Engineer: The target is an LGFP repeat-containing protein from Arthrobacter, possibly just one domain of it.

Target sequence: QISKNGLVREAYRKSGFETGPLGFPTSNEIFIRGGTYQNFQNGAILWSQATGAQVSLSGPIRTAYQSQGFETGILGFPTSGEVAIPGGKYQNFQNGAILWSQATGAQISKNGPIREAYRKSGFETGPLGFPTSNETVVGSDLVQQFQGGQIKMTSSGGTSVSYR

Starting minibinder: DEEEEDQEEKYNAIKLNALEHYAARGEPSFLISIGNQLARQPSPKTKKRLHRILKDVRAAGTFSPAVQAEIAEIIEEVEEQLEEEQ

Backbone model:
């Protein structure tokens, strides 16, 4: 019943309209496959039926999101705004998350076995801390590096965690 | 360039191999998440292999109706993309 325009505008209102972190709009709402978005001076609001309207603020997380092709890339639409945490911040997406700290920069945690092992270790507040790399190929394995160690996934889908 | 494409193919192949192992073990974990990620890869080779794997999983009937519905959605998306690329 509620229009897409209403939901993006409501998210803009909750962010504080033009005096909030997004600033003034720089586009009208743009309709795309699977949803809509609207650009602002300092970011965008993206909406889909599955995720609702979510704010993507300019900064290192949005830069990493852009490197993946925004909502048309592997991460899909955001499912949250930026969430501040001790030592950094993260943002959730349909198919993963982006985590950022001053020491590590923004790194992508894609849904899958490596991220599940990361979750079981306590995410960034556990012994691994923030990721220091994206997933990379090492021989026949995928490996992601963290402040406190690494997580490896073999081609059979098993994972192992190695701590520093 | 050619080296980066080779690494992307290796990355995708590792995830596709893992997907086959989960399917064979009847484990629904990660099928949907890895499937969605691979469906968004631009490589037709990756999409065609993903398509085969998911079609076989659906035909086997191993997973719950909710998981089967999600698999069907990924299959439809991949089929649409493959048609557009032709």
């Amino acid at each position: 019943q509620i229009s897409k325009n209403g939901l993006v505008r409501e998210a803009y209102r909750k962010s504080g309209f033009e005096t909030g972190p997004l600033g003034f709009p720089t586009s009208n709402e743009i309709f795309i496959r699977g949803g809509t978005y609207q650009n602002f001076q300092n970011g965008a609001i993206l909406w889909s039926q599955a995720t609702g309207a979510q704010v993507s603020l300019s900064g290192p997380i949005r830069t990493a999101y852009q490197s993946q092709g925004f909502e048309t890339g592997i991460l899909g639409f955001p499912t949250s705004g930026e969430v501040a945490i001790p030592g950094g911040k993260y943002q959730n997406f349909q198919n993963g998350a982006i985590l950022w700290s001053q020491a590590t920069g923004a790194q992508i945690s894609k849904n899958g076995p490596i991220r599940e092992a990361y979750r079981k270790s306590g995410f960034e507040t556990g012994p691994l801390g923030f990721p220091t790399s994206n997933e990379t190929v090492v021989g026949s394995d995928l490996v992601q590096q963290f402040q406190g160690g690494q997580i490896k996934m073999t081609s059979s889908g098993g994972t192992s965690v190695s701590y520093r | 360039d050619e080296e980066e494409e080779d690494q992307e193919e290796k990355y995708n192949a590792i995830k596709l191999n893992a997907l086959e192992h989960y399917a064979a073990r009847g484990e629904p974990s990660f099928l949907i998440s890895i499937g969605n990620q691979l469906a968004r890869q631009p490589s037709p080779k990756t999409k065609k292999r993903l398509h085969r794997i998911l079609k076989d999983v659906r035909a086997a009937g191993t997973f719950s109706p909710a998981v089967q519905a999600e698999i069907a959605e990924i299959i439809e998306e991949v089929e649409e993309q493959l048609e557009e690329e032709q």

All structures and binding changes here are computed predictions, not measurements.

In the first trial, would changing the binder's Lys15 to Arg and Gln37 to Ala disrupt binding?

Analyst: Yes, predicted binding is severely disrupted. Lys15 formed a salt bridge with the target's Glu135, and Gln37 hydrogen-bonded to the backbone of target Asn111. Alanine cannot make that bond, but the variant has no reliable modelled placement, so I can't blame either substitution. The starting design remains our template.

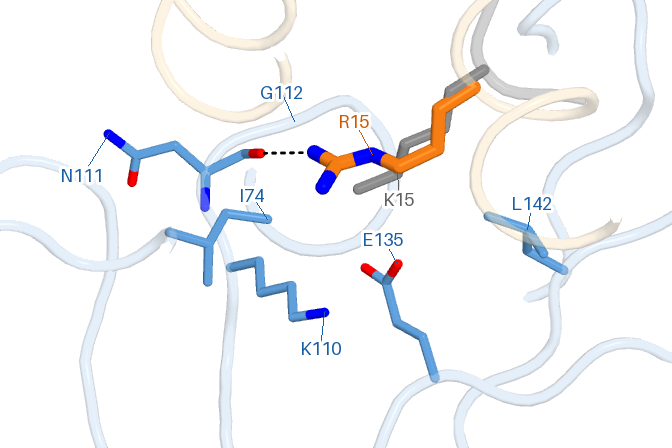
Lys15 to Arg near target Lys110, Glu135 and Leu142, with the old side chain gray, the new one orange and target residues blue. The close-ups each come from a single predicted structure, whose polar contacts are dashed; a bond that most other predictions lack is treated as absent in the text.

Engineer: Should Lys10 to Leu with Lys15 to Tyr bind worse than the template?

Analyst: No, it is predicted to bind better, and becomes the template. On the first helix, Leu10 keeps the contact with target Val137, a natural partner for a hydrophobic side chain. Tyr15 hydrogen-bonds to the target's Glu135 and lies against Leu142 and now Met153. It also removes a positive charge near target Lys110, which may relieve repulsion, though either substitution could account for the gain.

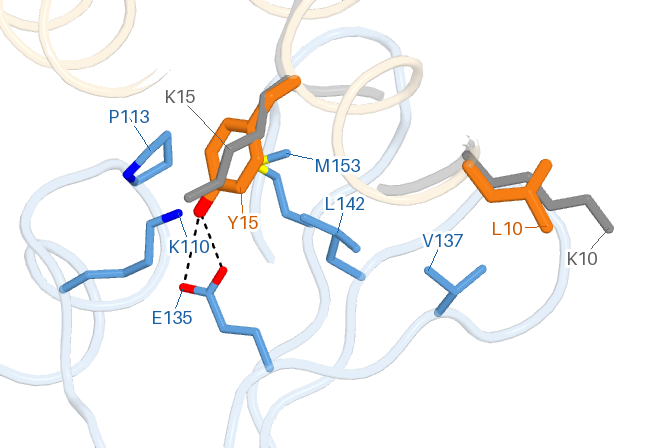
Lys10 to Leu and Lys15 to Tyr, with target Lys110, Glu135, Val137, Leu142 and Met153.

Engineer: Does Phe30 to Trp with Ile34 to Ser improve recognition of the target?

Analyst: No, predicted recognition worsens. On the second helix, Trp30 covers the target's Gly112, Pro113 and Glu116, just as phenylalanine did. Ser34 loses isoleucine's contact with Pro113, and the binder's Tyr15 switches its hydrogen bond from target Glu135 to Lys110. Either change might contribute.

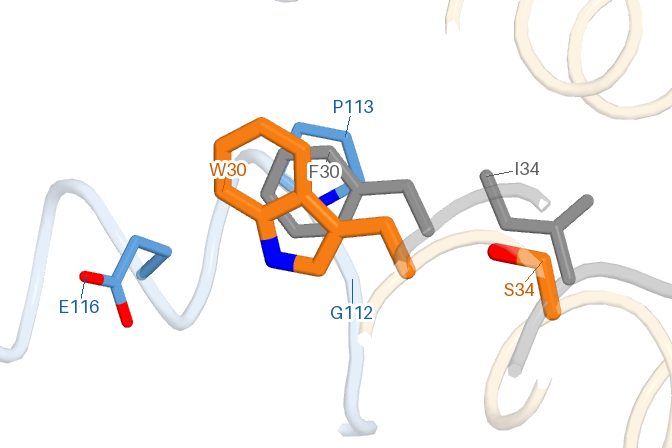
Phe30 to Trp and Ile34 to Ser, with target Gly112, Pro113 and Glu116.

Engineer: Would Ala18 to Phe disrupt binding?

Analyst: Yes, the prediction is weaker binding. Phe18 keeps alanine's backbone hydrogen bond to target Ser155 and adds contacts with the target's Pro113, Met153 and the Ser155 to Gly157 stretch. But the binder's Ile14, Asn17 and Tyr22 each lose a contact, suggesting that the ring crowds its neighbours.

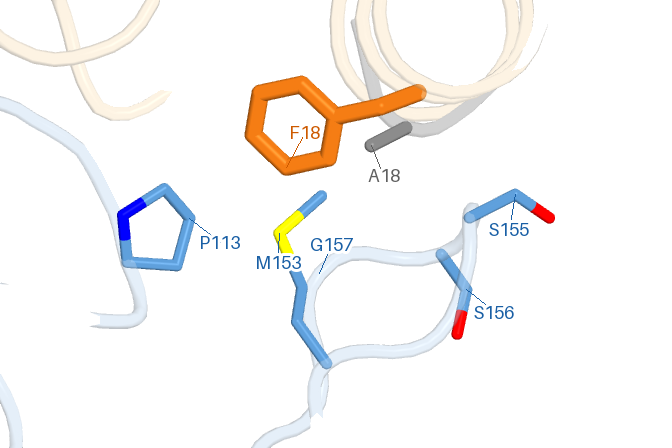
Ala18 to Phe, with target Pro113, Met153, Ser155, Ser156 and Gly157.

Engineer: Should Ala18 to Phe together with Leu10 to Lys bind worse than the template?

Analyst: Yes, it is expected to be worse. Lys10 still touches target Val137. Phe18 again reaches the target's Pro113 and Met153, but the backbone bond to Ser155 is gone, and the binder's Asn17 and Tyr22 again lose contacts. Restoring lysine doesn't rescue the bulky ring.

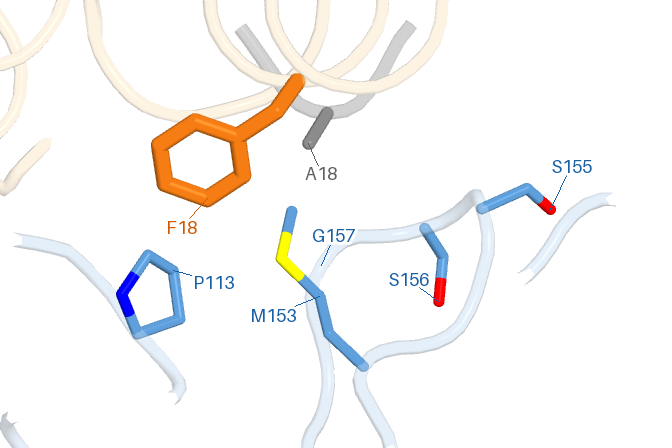
Ala18 to Phe, with target Pro113, Met153 and Ser155 to Gly157.

Engineer: Does Glu80 to Tyr improve recognition?

Analyst: Yes, predicted recognition improves, and this becomes the template. Glu80, on the fourth helix, paired with target Arg33 in the starting design but had no stable contact once positions 10 and 15 changed. Tyr80 rests against that arginine. An aromatic face suits arginine's flat, charged end, which plausibly explains the gain.

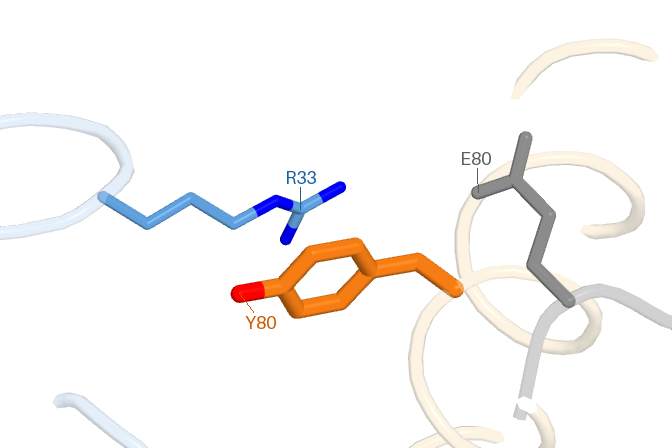
Glu80 to Tyr beside target Arg33.

Engineer: Would Tyr11 to Phe, Asn17 to Asp and Phe30 to Leu disrupt binding?

Analyst: Yes, predicted binding falls sharply. Phe11 still sits against the target's Val137 and Leu142, but without a hydroxyl it loses the hydrogen bonds to Lys110 and Glu135. Asp17 keeps touching target Ser155, while Leu30 holds only target Gly112. The missing hydroxyl is a reasonable suspect, though it isn't tested alone.

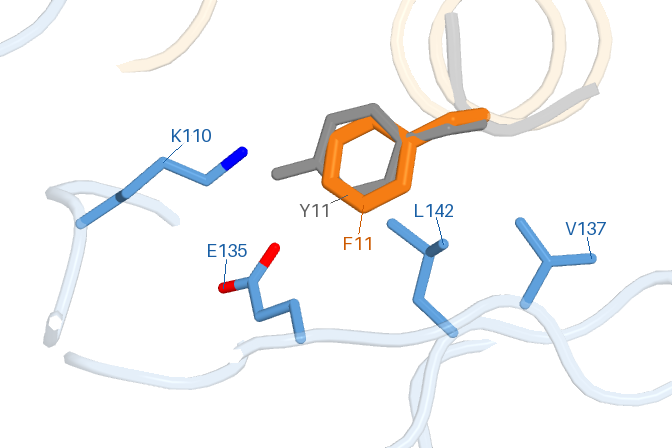
Tyr11 to Phe, with target Lys110, Glu135, Val137 and Leu142.

Engineer: Should Phe30 to Ser with Asn36 to Val bind worse than the template?

Analyst: No, it is predicted to bind about the same, so the template stays. Ser30 gives up the ring's contacts and only grazes target Pro113. Position 36 merely brushes target Asn95 either way, and the binder's Arg40 regains a hydrogen bond to the backbone of target Gly73. Despite its contacts, Phe30 appears dispensable here.

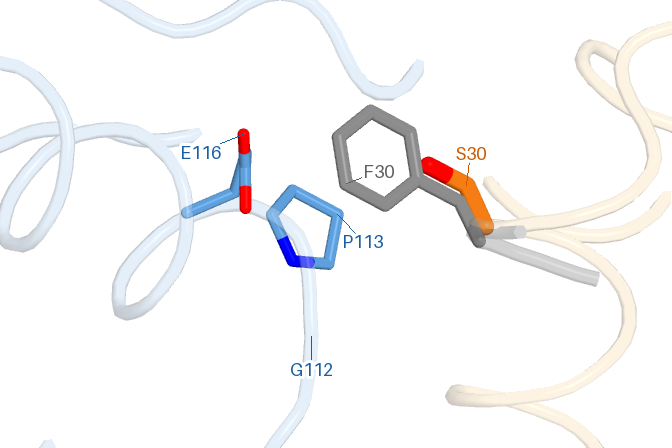
Phe30 to Ser, with target Gly112, Pro113 and Glu116.

Engineer: Does combining Ala18 to Arg, Phe30 to Ile and Gln37 to Gly improve recognition?

Analyst: No, predicted recognition is far worse. Arg18 hydrogen-bonds to the target backbone at Thr154, Gly157 and Gly158, but the bond to Ser155 goes, and the binder's Asn17, His21 and Tyr22 lose contacts. That resembles the apparent crowding by Phe18. Ile30 retains only target Pro113, and Gly37 nearly loses target Ile74 and may loosen its helix, so the causes can't be separated.

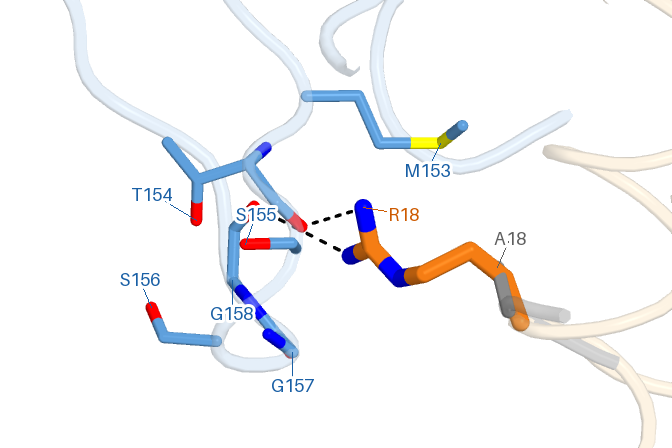
Ala18 to Arg, with target residues Met153 through Gly158.

Engineer: Would Ile14 to Trp, Tyr15 to Phe and Ala18 to Ser disrupt binding?

Analyst: Yes, the predicted loss is large, with no trustworthy bound arrangement. Ile14 nestled among the target's Val137, Ser140, Asp141 and Leu142, where tryptophan may not fit. Phe15 cannot hydrogen-bond to target Glu135. Ser18 is a smaller change, but I can't apportion the loss.

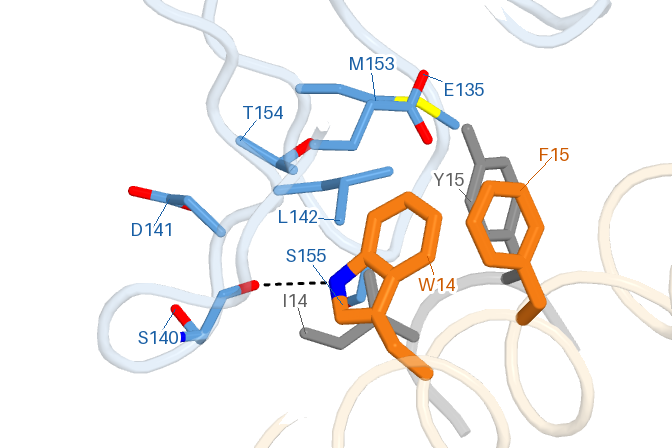
Ile14 to Trp and Tyr15 to Phe, with target Glu135, Ser140, Asp141, Leu142 and Met153.

Engineer: Should Phe30 to Ala with Tyr80 to Ala bind worse than the template?

Analyst: Yes, much worse in the prediction. Neither alanine keeps a lasting contact, so the binder loses its rings against both target Pro113 and target Arg33. Since serine was tolerated at position 30, I suspect Tyr80 matters more, although the two losses may compound.

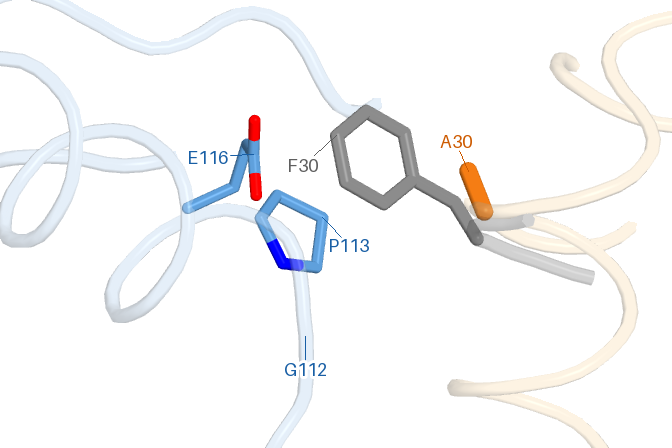
Phe30 to Ala, with target Gly112, Pro113 and Glu116.

Engineer: Does Ser33 to His with Glu77 to Leu improve recognition?

Analyst: No, it is predicted to worsen greatly. The binder's His33 touches target Asn111, as serine did. Leu77 loses glutamate's salt bridge to target Arg33, and the binder's Tyr80 lets go of that arginine too. Glu77 may hold it in place for the ring, though histidine could also contribute to the loss.

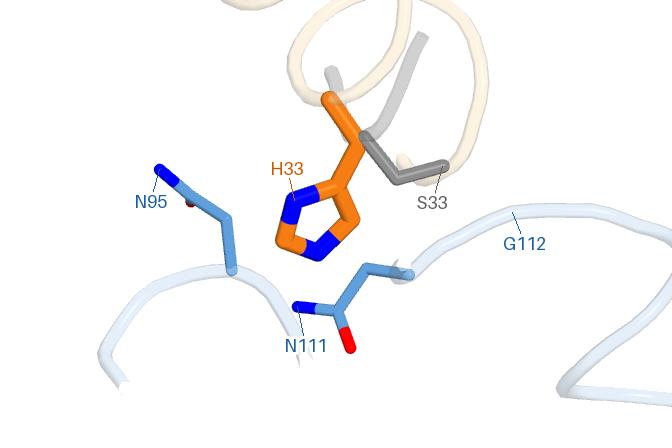
Binder Ser33 to His, with target Asn95, Asn111 and Gly112.

Engineer: Would Tyr80 to Asp disrupt binding?

Analyst: Yes, modelled binding weakens. Asp80 loses the contact with target Arg33, despite having the complementary charge. Together with the earlier glutamate, this suggests that the position is better served by a ring than by an acid.

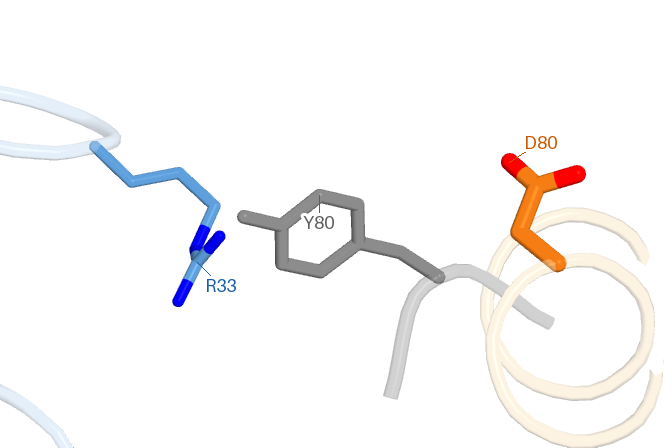
Tyr80 to Asp beside target Arg33.

Engineer: Should Tyr15 to Phe with Glu77 to Ser bind worse than the template?

Analyst: Yes, it is expected to be far worse, and no convincing complex emerges. The pair removes the hydroxyl that bonded to target Glu135 and the charge that paired with target Arg33. Both positions featured in earlier large losses, but neither is changed alone.

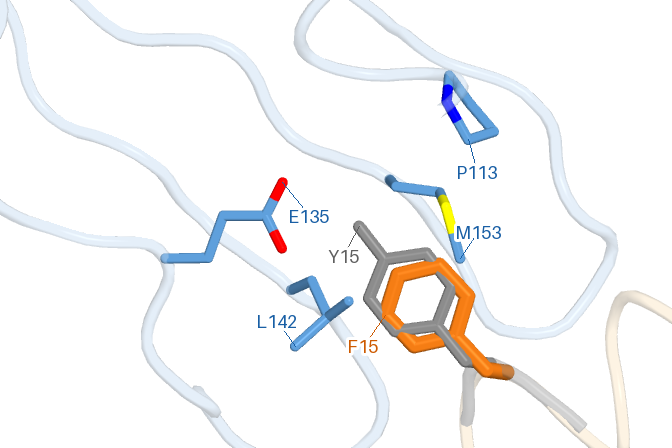
Tyr15 to Phe, with target Pro113, Glu135, Leu142 and Met153.

Engineer: Does Ile34 to Gln improve recognition?

Analyst: No, predicted recognition is about the same, and Ile34 stays. Gln34 trades contact with target Pro113 for hydrogen bonds to the target's Lys110 and the Asn111 backbone. Meanwhile, Lys110 bonds to the binder's Tyr15 instead of Tyr11. The gains and losses seem to balance, so this position needn't be hydrophobic.

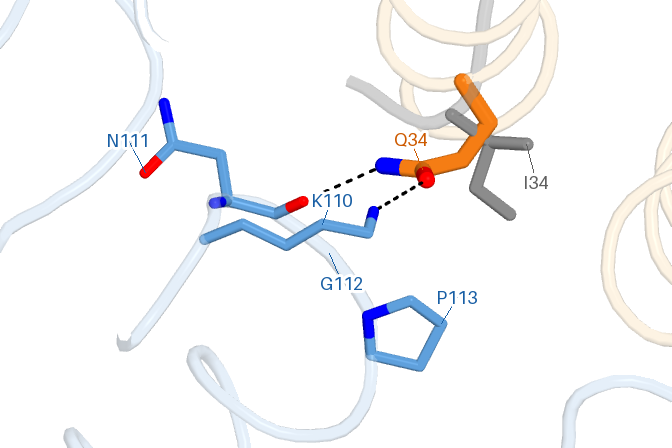
Ile34 to Gln, with target Lys110, Asn111, Gly112 and Pro113.

Engineer: Would Phe30 to Leu with Glu77 to Gln disrupt binding?

Analyst: Yes, the predicted disruption is severe. Here Leu30 keeps the contacts with the target's Gly112, Pro113 and Glu116. Gln77, similar to glutamate in shape but neutral, loses hold of target Arg33. That points toward the charge, although Leu30 also appeared in an earlier large loss.

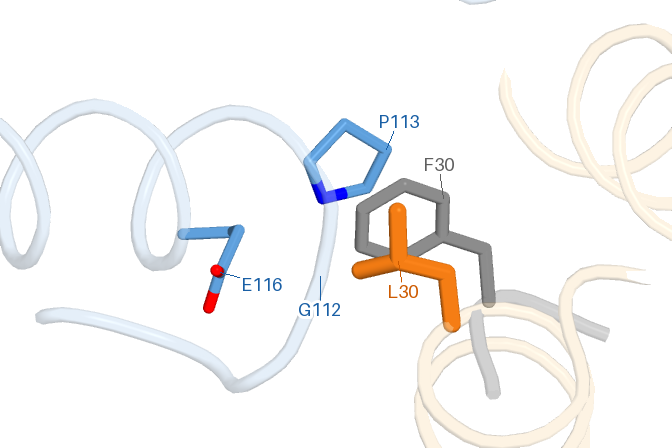
Phe30 to Leu, with target Gly112, Pro113 and Glu116.

Engineer: Should Asn17 to Ser, Ala18 to Val and Tyr22 to Ala bind worse than the template?

Analyst: No, the combination is predicted to bind better and is carried forward. Ser17 adds a hydrogen bond to the backbone of target Ser155. Val18 keeps its own backbone bond there and gains contacts with the target's Met153, Ser155 and Gly157. Ala22 gives up tyrosine's contacts with target Pro113 and Gly157. Valine may fill space without crowding, perhaps helped by the smaller residue at 22, but the credit belongs to all three together.

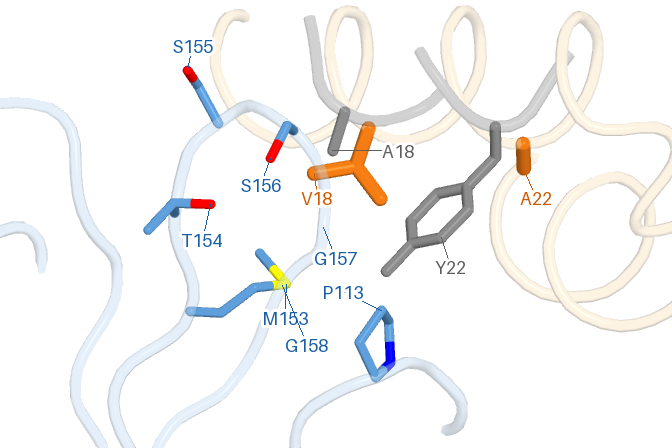
Ala18 to Val and Tyr22 to Ala, with target Pro113 and Met153 through Gly158.

Engineer: Which design comes out best overall?

Analyst: That last one, with a confidently modelled interface and far better predicted binding than the start. It carries Leu10, Tyr15, Ser17, Val18, Ala22 and Tyr80.

Final sequence: DEEEEDQEELYNAIYLSVLEHAAARGEPSFLISIGNQLARQPSPKTKKRLHRILKDVRAAGTFSPAVQAEIAEIIEEVEYQLEEEQ

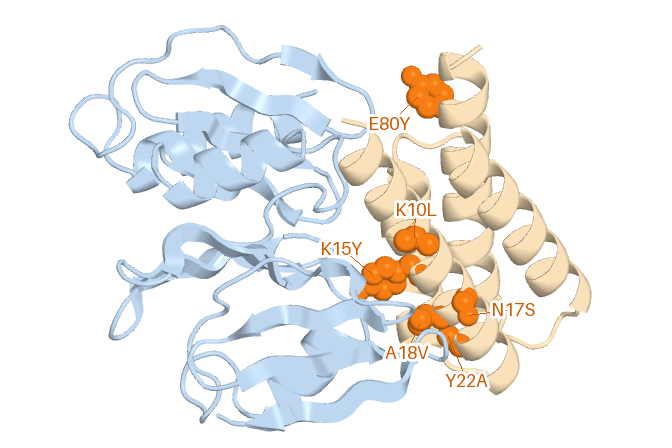
The whole final complex, with the target pale blue, the binder pale orange and side chains that differ from the start as orange spheres.

Engineer: What does this target want from a binder?

Analyst: The predictions favor a first helix that lays Leu10 and Ile14 against the target's hydrophobic Val137 and Leu142 patch, with tyrosines at 11 and 15 adding hydrogen bonds to target Glu135. Beside the target's Ser155 loop, they favor compact residues such as Ser17 and Val18, together with Ala22. At target Arg33, they favor an acid at binder position 77 and an aromatic ring at 80.

The second helix touches the target through Phe30, Gln37 and Arg40. It tolerates some polar replacements at 30 and 34, whereas both variants lacking Gln37 fare badly.

The clearest things to avoid are a bulky ring at 18 and an acid at 80. The predictions also disfavor stripping the hydroxyl from Tyr11 or Tyr15, enlarging Ile14 or neutralizing Glu77, though those warnings rest on combined substitutions.